Scientist: The target is the S1 motif domain of the exosome complex exonuclease dis3 from Schizosaccharomyces pombe. The site is a set of strands and nearby loops, mixing hydrophobic side chains with a few charged ones. The binder is an antibody Fv, numbered sequentially along each chain.

Target sequence: GQALKGGVAEEDAYVIKVFKNGFVVFIARFGLEGIVYTKSLSSVLEPNVEYVEDEYKLNIEIRDQPKPQTVQIQMFQQVRVRVTTVRDEHSGKQKVQITLV

Starting design: VH: EVQLVQSGAEVKKPGESLKISCKGSGYSFTHHLMGWVRQMPGKGLEWMGMILPQAGFSYYSEKFKVQVTISADKSISTAYLQWSSLKASDTAMYYCARGSFKKSLAVDYWGQGTLVTVSS VL: DIVMTQTPLSLSVTPGQPASISCRSSQSLDLEYGDLRLHWYLQKPGQSPQLLIYEASKRFSGVPDRFSGSGSGTDFTLKISRVEAEDVGVYYCMQGTTVGRTFGQGTKVEIK

Structure prediction before any mutation:
């Protein structure tokens, strides 16, 4: 099976599902899917999230100071992601962790 | 209206090469996956693989990854399935099918099929 | 690879009666975000396959409501509440996870 080289990669990905607290990306080079939760987009305050279900869109207000940001995520959007392999410390199994770049 | 139109039936001999096509229309070709499915005479459906035309990456089932090449030309909204050296066991109906990200990668529309017959 | 097993492989039904087809996967098809990567197809005699149900329970456009899907994890069911003559054909389940895509063996439905 295909594995990440070195356990870390930056890859192009496409948004394939949008839901209230996150979105799923399809990583083009590997054909892998992974979830990005909206909480992972901020370090201090939970983001304000508007889920626009009929448009498959997520409007995310990142409230971290000093520079608040607004991010829109929608179906078919191309994003850049960091893909890492991590070991689940309880099960010992490898899992894929995906964060926006 | 989404349509997938495949190239016509082929009669070939073992060892010959072949490239069959599937042209998509009525949708954004680069915003969908295109898959290929084999159906041997009297048998069920077998997933062969798919391509993401926007990025040019193909994804193969293990059984088929060294036997065929899947490619696409996004300028003419066409996907291809290709053999470098056909075997008699490649005799089958081949379908293209569109993969929809909105439907959790279900294939939602299918081509009419291309019958490939390989015999000496 | 995820193995998909359908039962029964053949089904003979009196018109107007219900039919039920089971599909079992060798691994759970539940994704952590509630997405079910199990889909159902019908191939009528002499035709290309067509999508009936996606994500275990969602009917595709134009599919009559006598078709319904249910299940989660490893066990899924397609039901036809009242079989009609036009429902004859081979029914396939398909999983579409990142491990790969696999069809079940097919269930042939005939009118008795």

Colleague: The structures and the direction of every binding change are computed, and none is confirmed by measurement. Each step is compared with the incumbent, the best design so far.

Scientist: What comes of VL tyrosine 33 to tryptophan, in CDR-L1?

Colleague: Predicted binding is improved, and this becomes the incumbent. The tyrosine lies against target Phe19, Val24 and Ile35 and hydrogen-bonds to Glu33. Tryptophan gives up that bond but covers the same patch plus target Glu33 and Gly34, while VH Leu105 also reaches Glu33. The broader ring probably outweighs the lost bond.

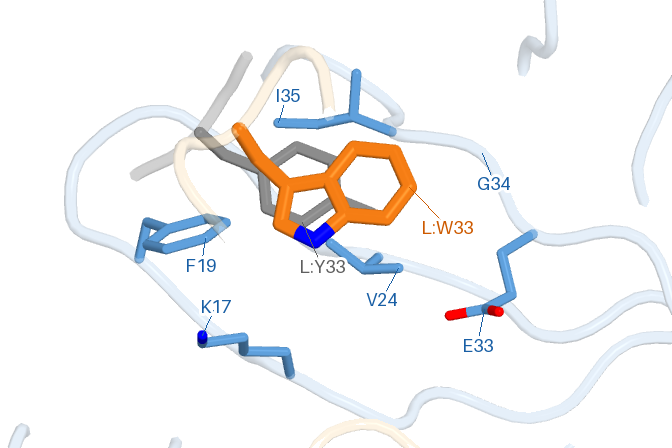
VL tyrosine 33 (gray) to tryptophan (orange), with target residues including Phe19, Val24, Glu33 and Ile35 in blue. Each close-up shows one of several predicted models, with close polar atoms joined by dashes; the description keeps to bonds found in a majority of the models.

Scientist: And VL threonine 98 to glutamine, in CDR-L3?

Colleague: Predicted binding is about unchanged, so threonine stays. Its contacts with target Leu32 and Glu33 give way to a hydrogen bond to the Glu33 backbone, and VH Leu105 loses touch with that residue. These changes may cancel.

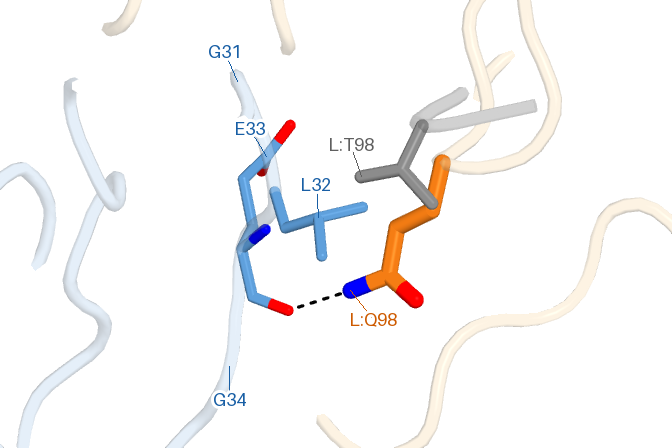
VL threonine 98 to glutamine, beside target Leu32 and Glu33.

Scientist: What about VH phenylalanine 57 to glutamate, in CDR-H2?

Colleague: The calculation has no real preference, and the incumbent stands. The ring rests on target Ala28 and Arg29, whereas glutamate only grazes Ala28 and forms no salt bridge with the arginine. Contacts elsewhere are both gained and lost.

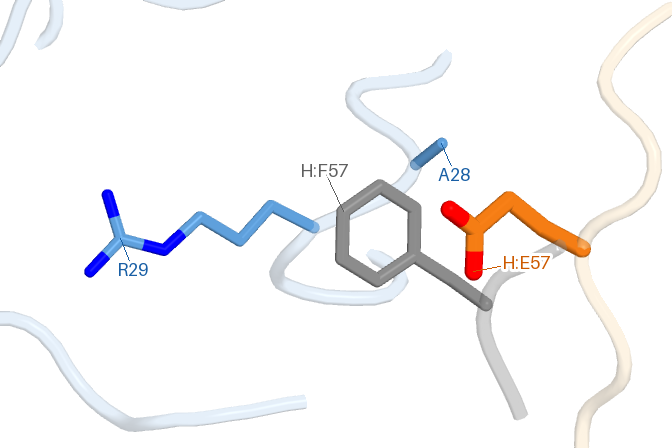
VH phenylalanine 57 to glutamate, near target Ala28 and Arg29.

Scientist: How about VH leucine 33 to isoleucine in CDR-H1, with VH tyrosine 59 to phenylalanine in CDR-H2?

Colleague: That is a predicted loss, so neither is kept. Leucine touches target Phe26, but isoleucine has no stable contact. The tyrosine meets target Phe26, Ala28, Phe30 and Gly31 and hydrogen-bonds to the Ala28 backbone; phenylalanine, lacking the hydroxyl, merely rests on Ala28. VH Leu52 and Phe101 also lose Phe26. Either substitution could be responsible.

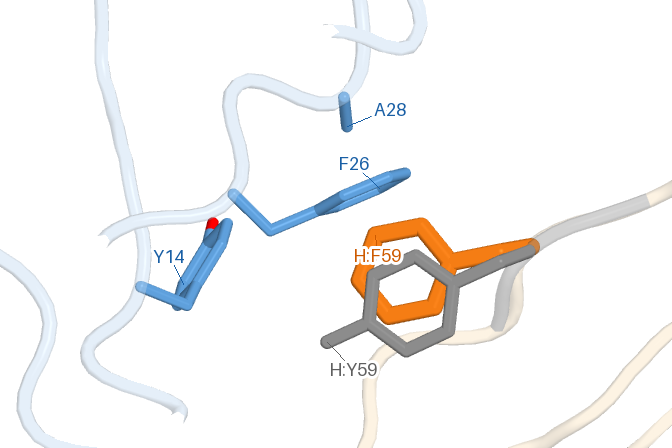
VH tyrosine 59 to phenylalanine, with the old binder laid onto the new pose, near target Tyr14, Phe26 and Ala28.

Scientist: And VH leucine 52 to isoleucine in CDR-H2, with VL arginine 37 to lysine in CDR-L1?

Colleague: Predicted affinity falls, and the incumbent remains. Lysine preserves the salt bridge to target Glu33, but isoleucine loses the leucine's contacts with target Tyr14, Phe26 and Ala28. The VH Tyr59 hydrogen bond goes too. Branching near the backbone may fit poorly at VH 52, though the pair does not isolate that effect.

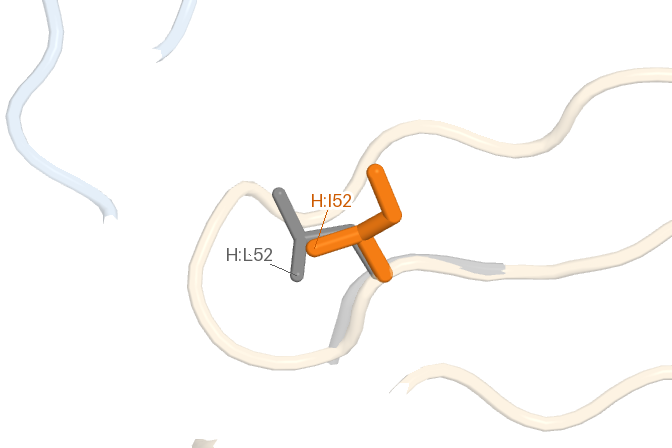
VH leucine 52 to isoleucine, with the old binder laid onto the new pose.

Scientist: What does VH phenylalanine 57 to tryptophan do?

Colleague: It leaves predicted binding much the same and is not adopted. The larger ring meets the same target residues, Ala28 and Arg29, so its extra area apparently adds little.

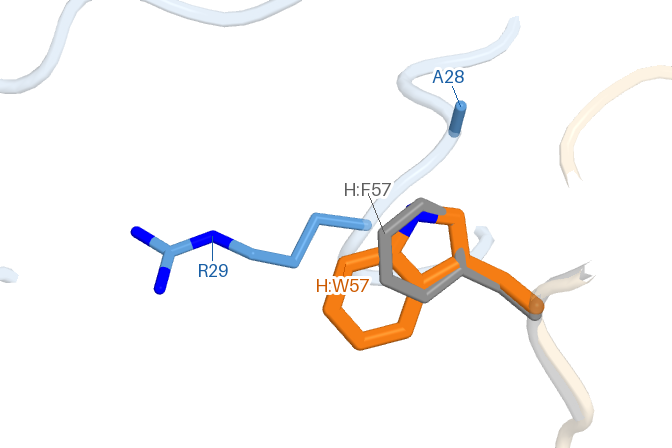
VH phenylalanine 57 to tryptophan, near target Ala28 and Arg29.

Scientist: And VL tryptophan 33 to isoleucine?

Colleague: This is predicted to diminish binding, so tryptophan stays. Isoleucine still reaches target Phe19, Val24 and Ile35, but misses Glu33 and Gly34, and VH Leu33 and Tyr59 lose some packing. Hydrophobicity alone seems unable to replace the broad, flat ring.

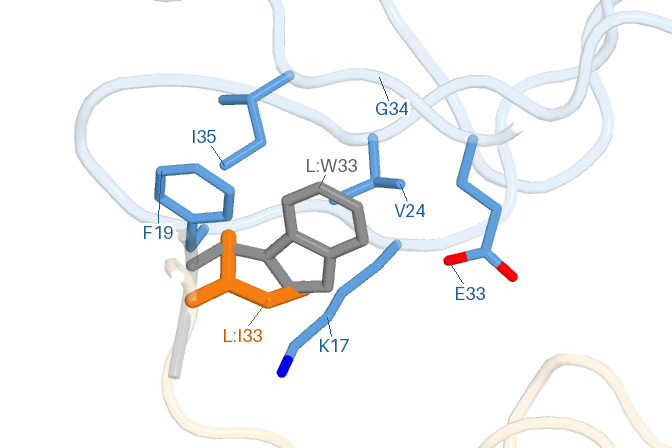
VL tryptophan 33 to isoleucine, with target Phe19, Val24, Glu33, Gly34 and Ile35.

Scientist: What about VH phenylalanine 57 to lysine?

Colleague: Predicted affinity holds roughly level, and phenylalanine remains. Lysine loses target Ala28 but lies against Arg29, with no evident penalty for the like charge.

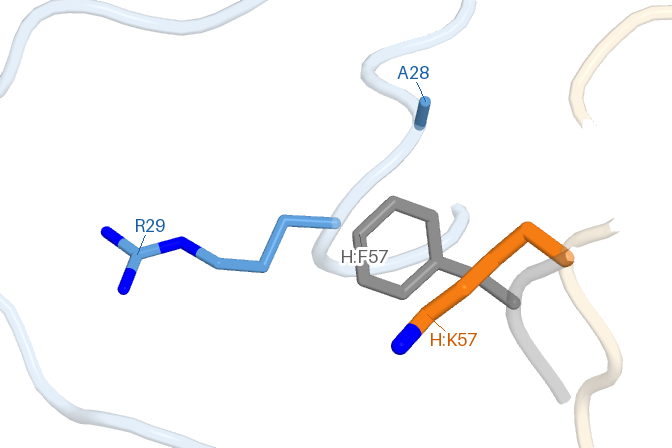
VH phenylalanine 57 to lysine, near target Ala28 and Arg29.

Scientist: Suppose VH tyrosine 59 to phenylalanine comes with VH phenylalanine 101 to tyrosine, in CDR-H3?

Colleague: The pair is disfavored by the calculation and dropped. Position 59 again loses its backbone hydrogen bond, along with target Phe30 and Gly31. Position 101 keeps target Ile16 and Phe76 but trades Phe26 for Met75. Both steps that remove the VH Tyr59 hydroxyl fare worse, which suggests it matters, although neither removes it alone.

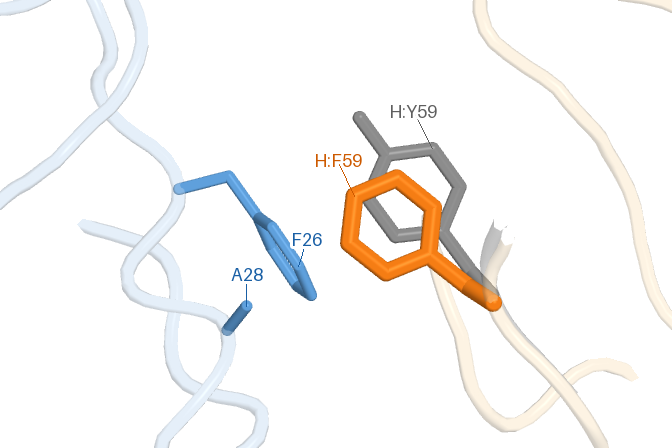
VH tyrosine 59 to phenylalanine, with the old binder laid onto the new pose, near target Phe26 and Ala28.

Scientist: And VH leucine 52 to tyrosine, with VL threonine 98 to glutamine?

Colleague: Predicted affinity rises, and both enter the incumbent. Tyrosine keeps target Tyr14 and Phe26 while losing Ala28. Glutamine gives up the threonine's contacts and finds no stable partner in this model. Since glutamine alone makes little difference, the tyrosine is the likelier contributor, perhaps because its ring suits those aromatic neighbors.

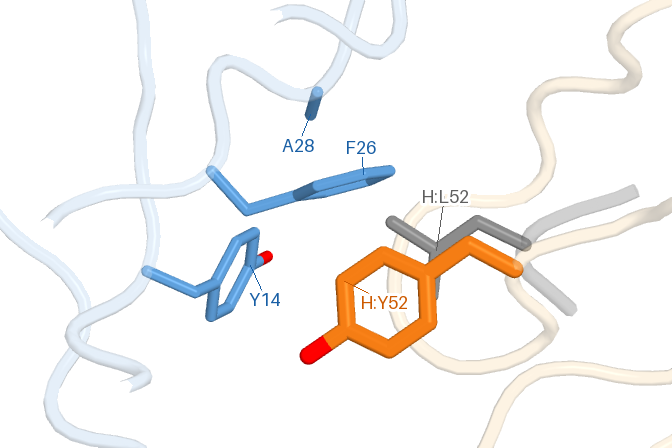
VH leucine 52 to tyrosine, with target Tyr14, Phe26 and Ala28.

Scientist: What about VH alanine 55 to tyrosine in CDR-H2, with VL tryptophan 33 to tyrosine?

Colleague: There is a large predicted loss, and neither is retained. The alanine sits against target Tyr14; its bulky replacement instead meets Asp12 and Ala28 and hydrogen-bonds to Gln78. VL Tyr33 regains its bond to target Glu33 and touches Lys17, but loses the packing on Glu33 and Gly34. Reversing the first step probably costs something, while the share due to VH Tyr55 is uncertain.

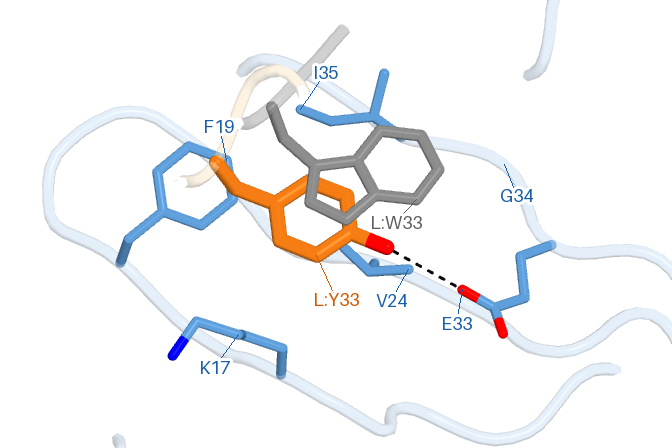
VL tryptophan 33 to tyrosine, with target Lys17, Phe19, Val24, Glu33, Gly34 and Ile35.

Scientist: How does VH histidine 31 to isoleucine, in CDR-H1, fare?

Colleague: It is about neutral in the calculation, so histidine stays. Either side chain leans on target Phe76, suggesting that this contact does not need the histidine's polar ring.

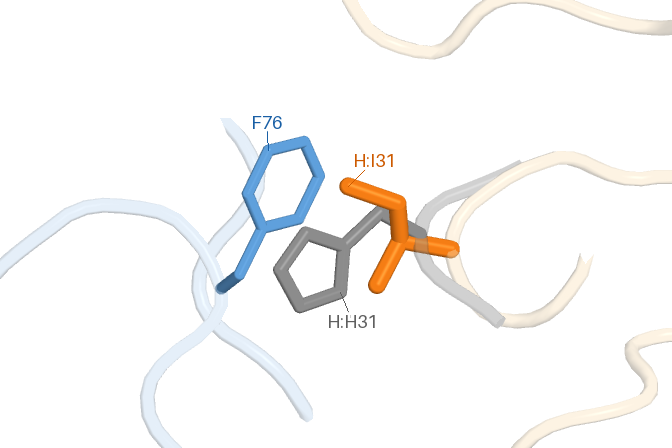
VH histidine 31 to isoleucine, beside target Phe76.

Scientist: And VL glutamate 32 to aspartate with VL tryptophan 33 to tyrosine, both in CDR-L1?

Colleague: Predicted binding is reduced, so the incumbent holds. Glutamate touches and hydrogen-bonds to target Tyr37, whereas aspartate, one carbon shorter, seems unable to reach. Tyrosine again exchanges the tryptophan's wider coverage for a bond to target Glu33. Both may contribute.

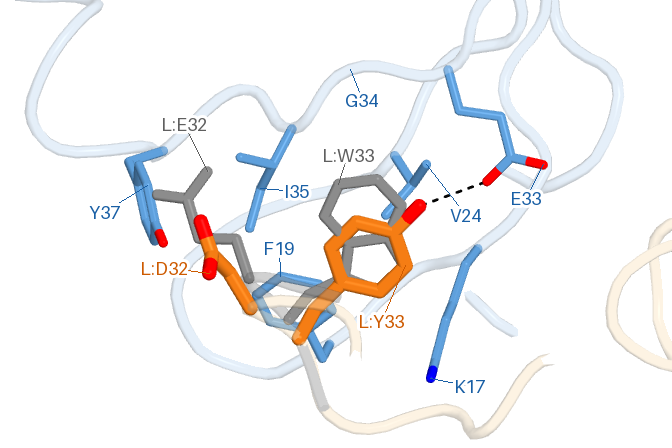
VL glutamate 32 to aspartate and tryptophan 33 to tyrosine, with target Phe19, Val24, Glu33, Ile35 and Tyr37.

Scientist: What comes of VH phenylalanine 57 to valine?

Colleague: There is no clear predicted gain or loss, and phenylalanine is kept. Valine only brushes target Ala28 and Arg29, and VH Ala55 loses target Tyr14. As with the other replacements here, close packing by this position appears dispensable.

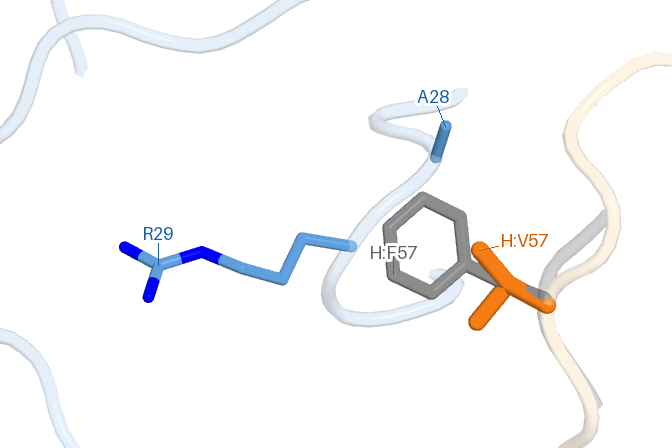
VH phenylalanine 57 to valine, near target Ala28 and Arg29.

Scientist: And VH glycine 99 to leucine, in CDR-H3?

Colleague: It is predicted to boost binding and joins the incumbent. Neither residue has a stable contact with the target, so the contacts do not explain the result. Leucine might restrict a flexible loop, but that is conjecture.

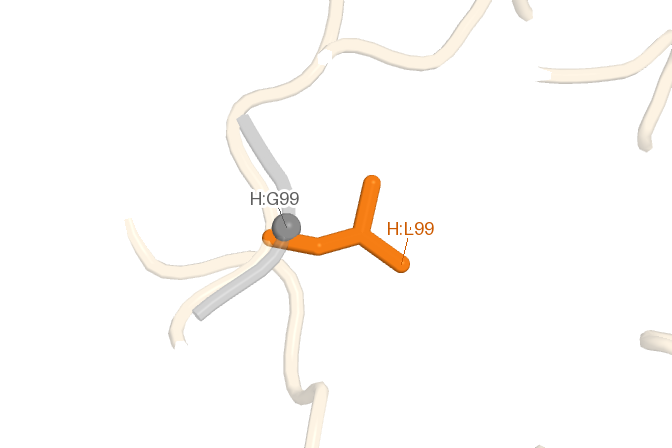
VH glycine 99 to leucine, with no target residue close enough to be drawn.

Scientist: What about VH methionine 50 to valine, in CDR-H2?

Colleague: Predicted binding is essentially unchanged, and methionine stays. It only skims target Phe26, so valine's lack of a steady contact probably sacrifices little.

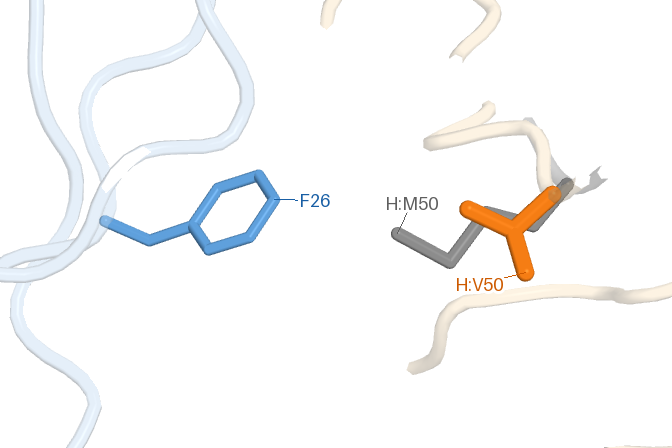
VH methionine 50 to valine, near target Phe26.

Scientist: Which design is best overall?

Colleague: The one carrying VL tyrosine 33 to tryptophan, VL threonine 98 to glutamine, VH leucine 52 to tyrosine and VH glycine 99 to leucine. Its predicted binding is far better than the start's, and its interface is modelled with confidence.

Final design: VH: EVQLVQSGAEVKKPGESLKISCKGSGYSFTHHLMGWVRQMPGKGLEWMGMIYPQAGFSYYSEKFKVQVTISADKSISTAYLQWSSLKASDTAMYYCARLSFKKSLAVDYWGQGTLVTVSS VL: DIVMTQTPLSLSVTPGQPASISCRSSQSLDLEWGDLRLHWYLQKPGQSPQLLIYEASKRFSGVPDRFSGSGSGTDFTLKISRVEAEDVGVYYCMQGTQVGRTFGQGTKVEIK

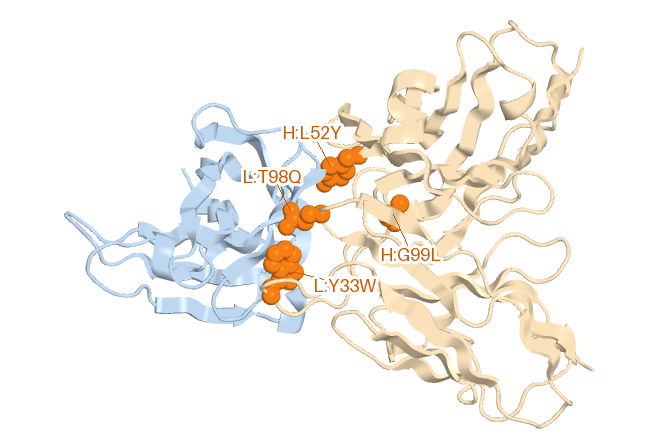
The final complex, with the target pale blue, the binder pale orange and side chains that differ from the start as orange spheres.

Scientist: So what does this target want from a binder?

Colleague: The predictions favor aromatic rings on two patches: VL Trp33 over target Phe19, Val24 and Glu33 through Ile35, and probably VH Tyr52 against target Tyr14 and Phe26. VH Leu33, Tyr59 and Phe101 also gather around Phe26. Leucine is favored over glycine at VH 99, apparently indirectly.

The best model keeps hydrogen bonds from VH Tyr59 to the target Ala28 backbone and from VL Glu32 to target Tyr37. It also has salt bridges from VL Asp35 and Arg37 to target Lys17 and Glu33, respectively. VH 57 tolerates varied size and charge, VH 31 accepts isoleucine and VH 50 accepts valine.

The calculation disfavors tyrosine or isoleucine at VL 33. On the less certain evidence of paired substitutions, it also argues against losing the VH Tyr59 hydroxyl, shortening VL Glu32, or placing isoleucine at VH 52 or tyrosine at VH 55.